# Tuning a minibinder against a GNAT family acetyltransferase

The target is a GNAT family N-acetyltransferase from Bacteroidales.

Target sequence: MTERSKIIRFSACDIERLLFRMSSQFTPPLSQQVDIQGYASKLSEHAEFLIMDAEQVDSLVAFYTNHKEHKAYIPLVWVDGAKRRRGIGVRMLTELHRHIKSEGIETVGLEVHKNNSSAYSLYSRLGYRVVEDRNNKWLMCFDL

Starting minibinder: DEERELVAEEEFVSARGNRYRASAYRRPGGRYTIYLRRADKVVATVRFFADDVEDGVVSFPFFDDGVLALLRLPIN

Folding the sequences together gives this model.
Amino acid sequence: MTERSKIIRFSACDIERLLFRMSSQFTPPLSQQVDIQGYASKLSEHAEFLIMDAEQVDSLVAFYTNHKEHKAYIPLVWVDGAKRRRGIGVRMLTELHRHIKSEGIETVGLEVHKNNSSAYSLYSRLGYRVVEDRNNKWLMCFDL
Amino acid sequence: DEERELVAEEEFVSARGNRYRASAYRRPGGRYTIYLRRADKVVATVRFFADDVEDGVVSFPFFDDGVLALLRLPIN
């Protein structure tokens, strides 16, 4: 069975509603990390979303690309809490890596909060390495 | 240069009763773009390639009053 994904841009209003509904599923809660309304505007303006094809939408990743520098950045990764531990995060990020590599991107970075050990483990298993200590977060990068 | 060909356009009524219009365009290089509209305002833009079409249909997520749902669009 072939897993497929879609690359989508959403309106700021829709992103804001999504972020509000999922805020408590982040470590720490997303509302404690960002101004959700402003963040939704930034994501709508700059980010694409990769969403895996499924009967229900249970994961998504937002990403920015800088084609001049051949770099991408992941500001947001979400996997439904009920579906964690089923490899969905690995599959979704693997699909993202394939997609951005096909567009000429050479490296991808993200930040992960230091007390979010499950996300850190996911990125480490995928081959991301810490490249900078940013106070309460790690900056991690992966060479495609 | 935005050479594009309209290849599908359908109106849908969601399970919640909301009316949408999806317009799919073929672009150079085997690329496709769907614009999803509600009340004549674009609410989502979807990019895909021909190999993402299964049995003449492409499926994609959209927000329907804040709830993520799937929409299926036949592609000719």
């Amino acid at each position: 069975m072939t897993e497929r994904s879609k690359i989508i841009r959403f309106s700021a209003c829709d992103i804001e509603r999504l972020l509000f509904r999922m805020s408590s599923q982040f470590t720490p809660p997303l509302s404690q990390q960002v101004d959700i309304q402003g963040y939704a505007s930034k994501l709508s303006e700059h980010a694409e979303f990769l969403i895996m094809d499924a009967e229900q939408v249970d994961s998504l990743v937002a990403f920015y690309t800088n084609h001049k520098e051949h770099k991408a950045y992941i500001p947001l990764v979400w996997v439904d809490g009920a579906k964690r531990r089923r490899g969905i995060g690995v599959r979704m990020l693997t699909e993202l890596h394939r997609h951005i590599k096909s567009e000429g991107i050479e490296t991808v970075g993200l930040e992960v909060h230091k007390n979010n050990s499950s996300a850190y483990s996911l990125y480490s298993r995928l081959g991301y390495r810490v490249v900078e200590d940013r106070n309460n977060k790690w900056l991690m990068c992966f060479d495609l | 240069d935005e050479e594009r060909e309209l290849v599908a356009e359908e109106e849908f009524v969601s399970a919640r009763g909301n009316r949408y219009r999806a317009s799919a365009y073929r672009r150079p290089g085997g690329r496709y773009t769907i614009y999803l509209r509600r009340a004549d305002k674009v609410v989502a833009t979807v990019r895909f390639f021909a190999d993402d079409v299964e049995d003449g249909v492409v499926s994609f997520p959209f927000f329907d009053d804040g709830v993520l749902a799937l929409l299926r669009l036949p592609i000719n």

All structures and outcomes here are computed predictions, with no experimental confirmation.

## 1. Ser59Tyr

Ser59, on the binder's fifth strand, forms a hydrogen bond involving the backbone with target Lys6. Under Ser59Tyr, the interface is predicted to become much weaker. No reliable binding pose emerges, perhaps because the ring is too bulky where the chains meet.

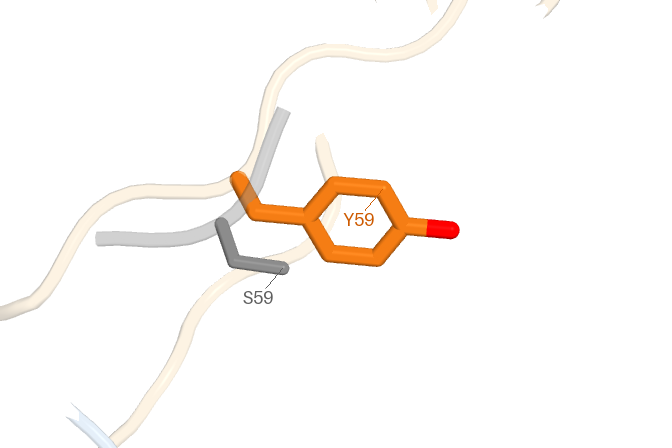
Ser59Tyr, with no target residue near enough to draw; close-ups show old side chains in gray, new ones in orange and target residues in blue. Throughout, dashed lines are the polar contacts of just the one model drawn; a bond that most other predictions lack is treated as absent in the text.

## 2. Val58Leu

Next door, binder Val58 just grazes target Lys6. The Val58Leu variant's predicted engagement with the target fades sharply. Its placement is uncertain, and leucine may support the strand less well than beta-branched valine.

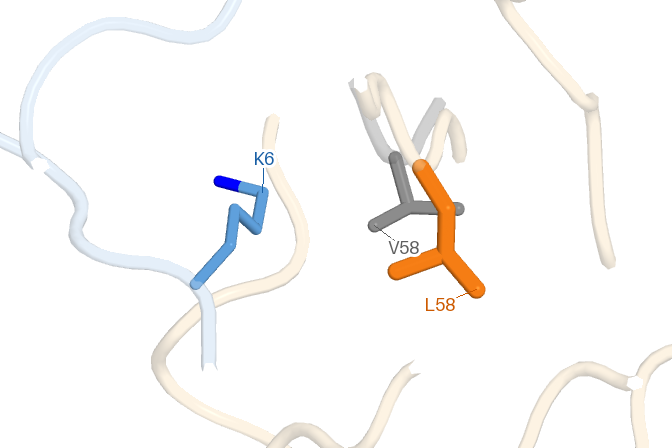
Val58Leu beside target Lys6.

## 3. Leu73Glu

Leu73, on the binder's sixth strand, has no consistent contact with the target. With Leu73Glu in place, predicted binding falls steeply. The complex becomes uncertain, which contacts cannot explain; the new charge may disturb the binder's own fold.

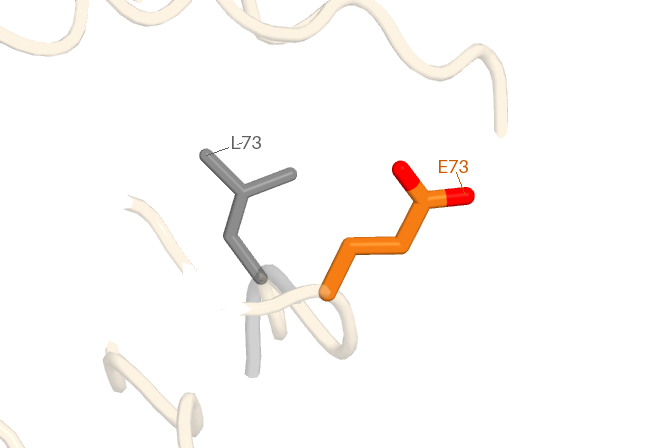
Leu73Glu laid onto the earlier pose, with no target residue near enough to draw.

## 4. Phe48Tyr

Phe48, on the binder's fourth strand, brushes target Lys6. The modelled affinity of Phe48Tyr comes out far behind the running best. No dependable pose is found, possibly because the added hydroxyl lands in greasy surroundings.

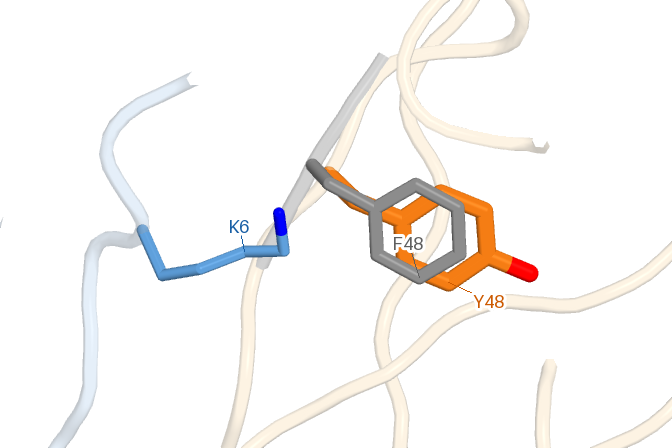
Phe48Tyr beside target Lys6.

## 5. Leu70Lys

Leu70, on the binder's sixth strand, rests against Glu55 in a target loop. Leu70Lys is predicted to be looser than the running best.

Despite its opposite charge, lysine makes no lasting target contact, perhaps being too long and flexible to settle. Binder Asp51 and Asp52 also lose their bonds to target Arg4, as does binder Gly66 to target Arg21.

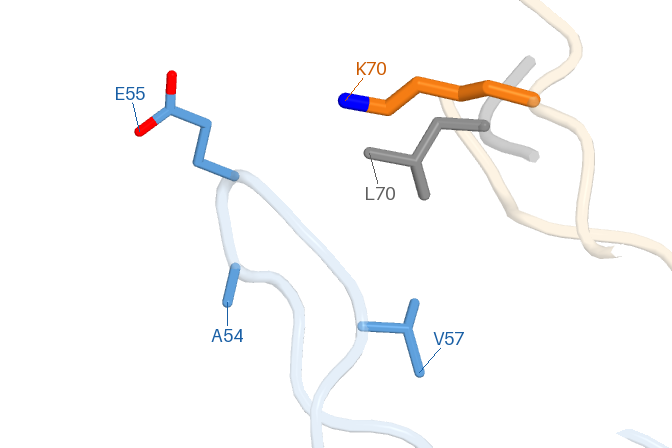
Leu70Lys with target Ala54, Glu55 and Val57.

## 6. Glu54Ser + Pro61Trp

Binder Glu54, in a loop, forms a salt bridge with target Arg4, while Pro61, on the fifth strand, nestles against target Lys6, Ile8 and Ile51. Per the model, Glu54Ser + Pro61Trp probably impairs recognition severely.

The pose is unresolved. Lost charge pairing or crowding by tryptophan could be responsible, and this design cannot separate them.

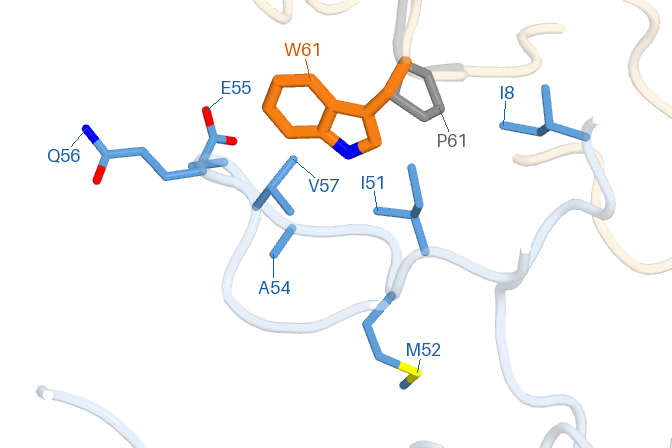
Pro61Trp amid target residues including Ile8, Ile51, Ala54 and Val57.

## 7. Asp51Asn

Binder loop residue Asp51 makes a hydrogen bond involving the backbone with target Arg4. Under Asp51Asn, the predicted interface becomes neither stronger nor weaker. Asparagine keeps the bond, suggesting that it needs no negative charge. The starting design remains the running best.

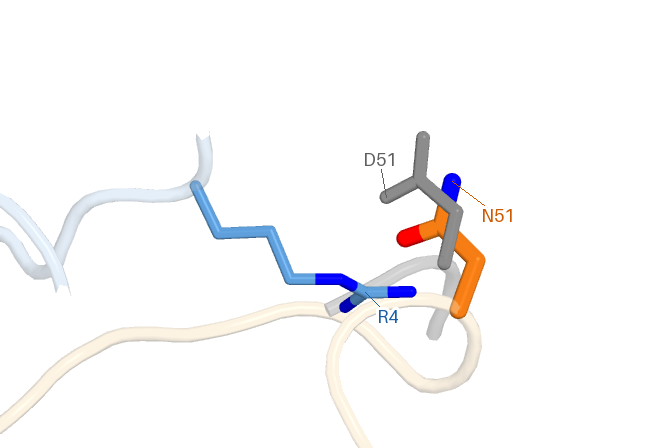
Asp51Asn beside target Arg4.

## 8. Val46Glu

Val46, on the binder's fourth strand, lies against target Lys6 and Ile8. The Val46Glu variant's engagement likely fades dramatically. The model cannot place it reliably; burying a charge against isoleucine may cost more than the nearby lysine repays.

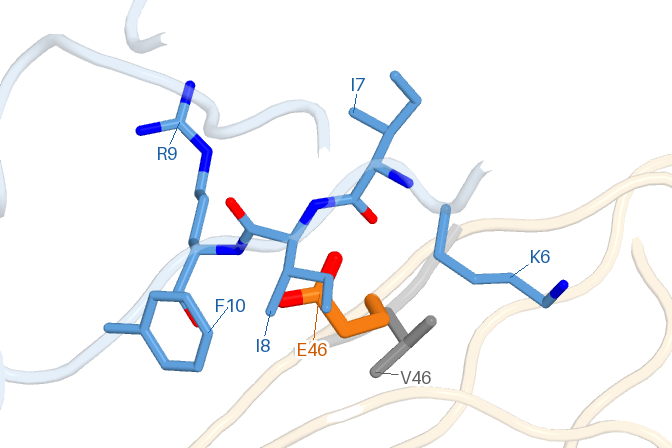
Val46Glu laid onto the earlier pose, with target Lys6 through Phe10.

## 9. Ala44Gln

On the same binder strand, Ala44 touches target Phe10. With Ala44Gln in place, predicted binding rises, and this becomes the running best.

Glutamine reaches target Ile8 as well as Phe10, plausibly covering hydrophobic surface that alanine left open. Binder Phe49 gains contact with target His99 and Ser102, and binder Asp52 leans against target Arg4. Hydrogen bonds from binder Val43 and Gly66 to target Ser11 and Arg21, respectively, disappear.

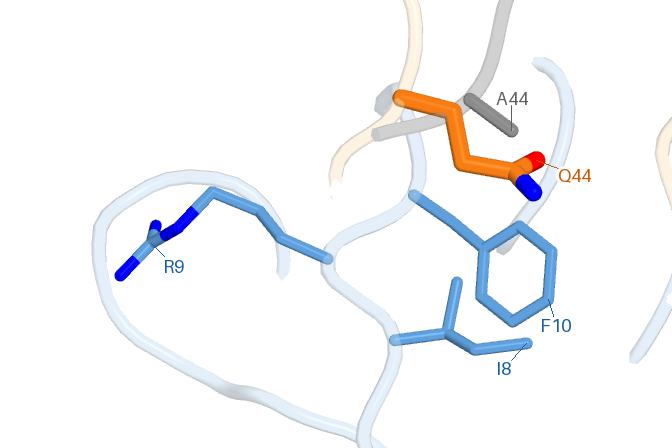
Ala44Gln with target Ile8, Arg9 and Phe10.

## 10. Arg31Ser

Arg31, on the binder's third strand, only skims Ser102 and Glu103 on a target helix. The predicted affinity of Arg31Ser comes out far behind the running best. No clear pose remains, so even loose attraction to that glutamate may help orient the binder.

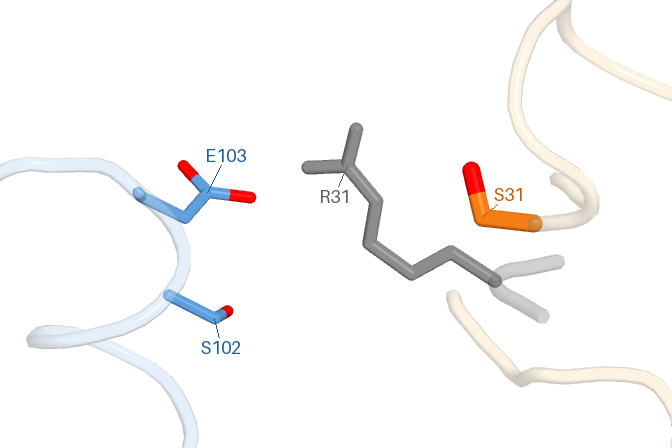
Arg31Ser near target Ser102 and Glu103.

## 11. Gln44Glu

The binder's new Gln44 covers target Ile8 and Phe10. Gln44Glu is expected to be much looser than the running best. Its docking is uncertain. With shape nearly unchanged, the likely problem is a negative charge on a hydrophobic patch, close to target Asp14.

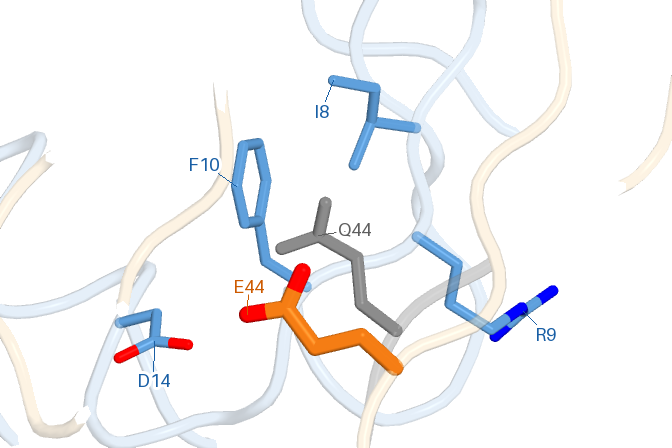
Gln44Glu laid onto the earlier pose, with target Ile8, Arg9, Phe10 and Asp14.

## 12. Asp51Asn

This mutation returns, now alongside Gln44, in a design where binder Asp51 has no persistent target contact. Per the model, it probably impairs recognition greatly.

No trustworthy pose appears, and the contacts don't say why. A mutation that looks neutral in one background need not be in another.

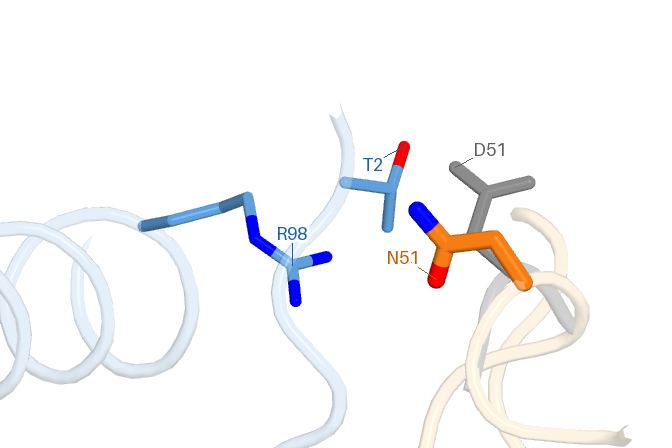
Asp51Asn laid onto the earlier pose, near target Thr2 and Arg98.

## 13. Leu70Thr

In the running best, binder Leu70 sits against target Ala54. Under Leu70Thr, the interface is predicted to become stronger, and the mutation is carried forward with Gln44.

Threonine touches target Ala54 and Glu55 and hydrogen bonds to the backbone of Ala54. Its short side chain seems to hold a polar group where the loop can use it, which lysine did not.

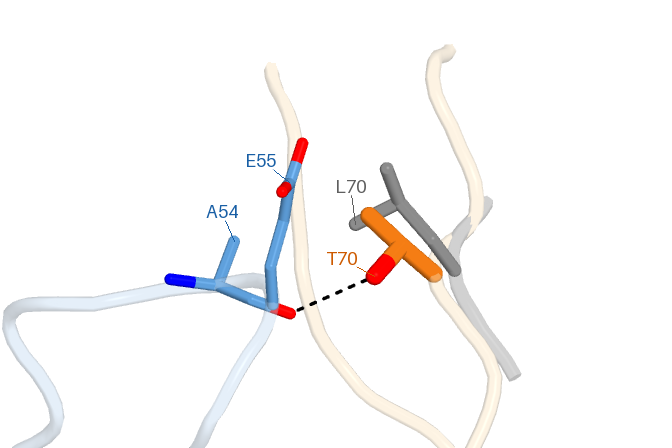
Leu70Thr with target Ala54 and Glu55.

## 14. Pro61Leu

Binder Pro61 now fits among target Ile8, Ile51, Ala54 and Val57. The Pro61Leu variant's engagement likely fades drastically.

As with the tryptophan-containing design, no convincing pose results. Greasiness alone seems insufficient here, and proline's compact ring or rigid backbone may be what counts.

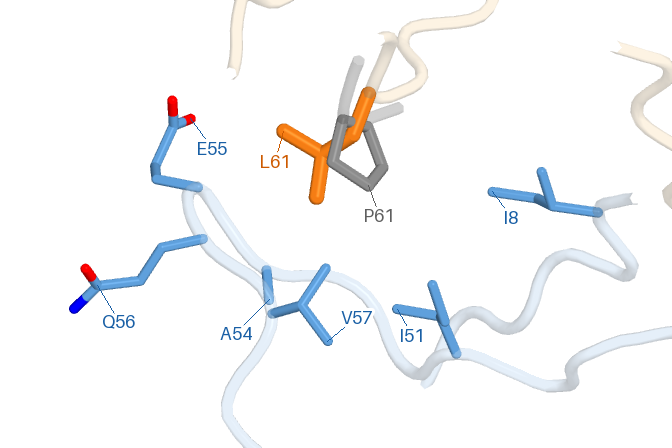
Pro61Leu amid target residues including Ile8, Ile51, Ala54 and Val57.

## 15. Gln44Trp

Binder Gln44 still lies across target Ile8 and Phe10. With Gln44Trp in place, computed binding falls a long way. The pose is again in doubt, suggesting room for a slim, neutral side chain but not a broad double ring.

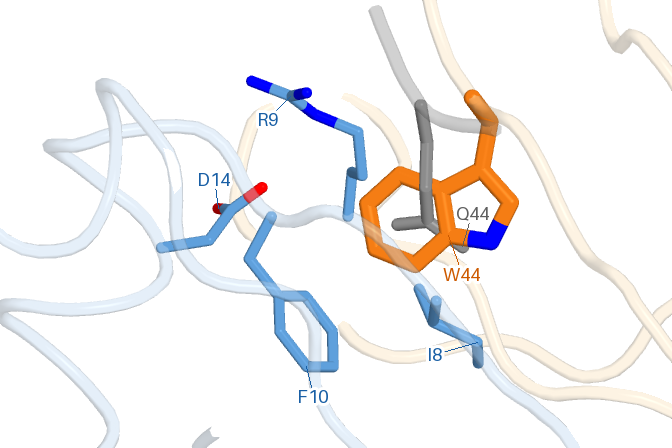
Gln44Trp with target Ile8, Arg9, Phe10 and Asp14.

## 16. Phe63Met

Phe63, on the binder's fifth strand, contacts target Phe10 and the helix residues Asp14, Arg17 and Leu18. The modelled affinity of Phe63Met comes out behind the running best.

Methionine keeps these partners except Arg17, but the binder shifts. Its Phe49 leaves target Arg98 and His99, and new contacts with target Arg4, Lys6 and Ser11 apparently fail to compensate. A flat, rigid ring may anchor this spot better.

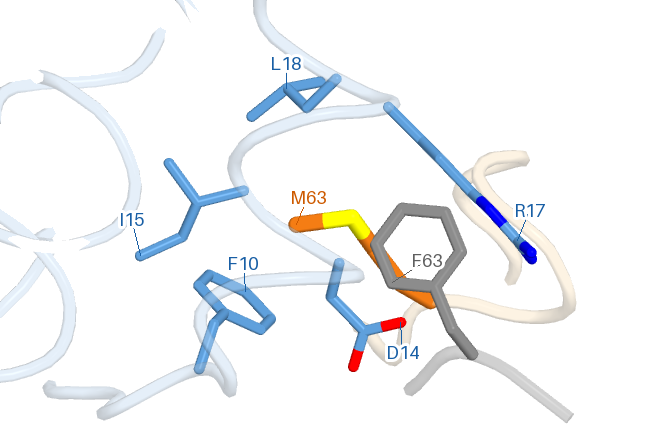
Phe63Met with target residues including Phe10, Asp14, Arg17 and Leu18.

## 17. Leu68Phe

Leu68, on the binder's sixth strand, rests against target loop residues Gln56 and Val57. Leu68Phe is predicted to be far looser than the running best.

The ring keeps Val57 but trades Gln56 for target Leu18 and Ile51. Target Arg17 gains a salt bridge with binder Asp65 yet also meets like-charged binder Arg38, while binder Phe49 loses target Arg98 and His99. The extra bulk may disturb the fit across the interface.

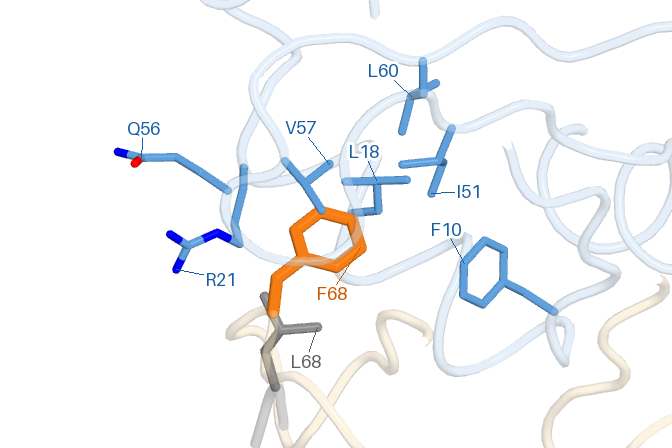
Leu68Phe with target residues including Leu18, Ile51, Gln56 and Val57.

## 18. Phe49Leu + Glu54Asp

Phe49, on the binder's fourth strand, lies against target helix residues Arg98, His99 and Ser102, and binder Glu54 touches target Arg4. Per the model, Phe49Leu + Glu54Asp probably enhances recognition, and both mutations are kept.

Leucine retains the same helix contacts, while the shorter Asp54 has no regular target partner. Binder Arg31 gains a salt bridge with target Glu103. The helix may sit more comfortably against leucine, but neither mutation can be credited alone.

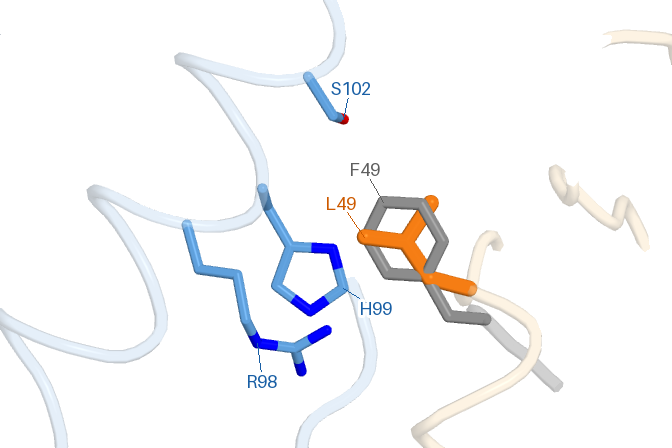
Phe49Leu with target Arg98, His99 and Ser102.

## What this target wants

The best design carries Ala44Gln + Phe49Leu + Glu54Asp + Leu70Thr. It is predicted to bind far better than the start, with a confidently modelled interface.

Final minibinder: DEERELVAEEEFVSARGNRYRASAYRRPGGRYTIYLRRADKVVQTVRFLADDVDDGVVSFPFFDDGVLATLRLPIN

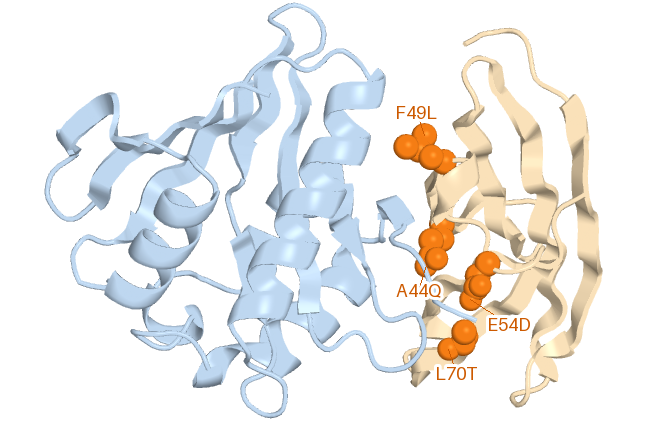
The final complex, with the target in pale blue, the binder in pale orange and side chains that differ from the start as orange spheres.

The predictions favor a binder that pairs strand to strand with the target, its Thr45 and Arg47 making backbone hydrogen bonds to target Arg9 and Ile7. Over the hydrophobic surface around target Ile8 and Phe10, they favor slim, neutral Gln44, nonpolar Val46, compact Pro61 and aromatic Phe63.

At the edges, the favored binder offers medium-sized Leu68 and short, polar Thr70 to the target's Ala54–Val57 loop, and hydrophobic Leu49 to the helix around target His99. Salt bridges link binder Arg47 to target Glu48 and Glu103, binder Arg31 to target Glu103, binder Asp52 to target Arg98, and binder Arg72 to target Glu55.

The predictions argue against negative charge at binder positions 44 and 46, larger side chains at 44, 59, 61 and 68, and lysine at 70. They also favor leaving binder Arg31, Phe48, Asp51, Val58 and Leu73 alone, since each proved sensitive to mutation even when it had little or no contact with the target.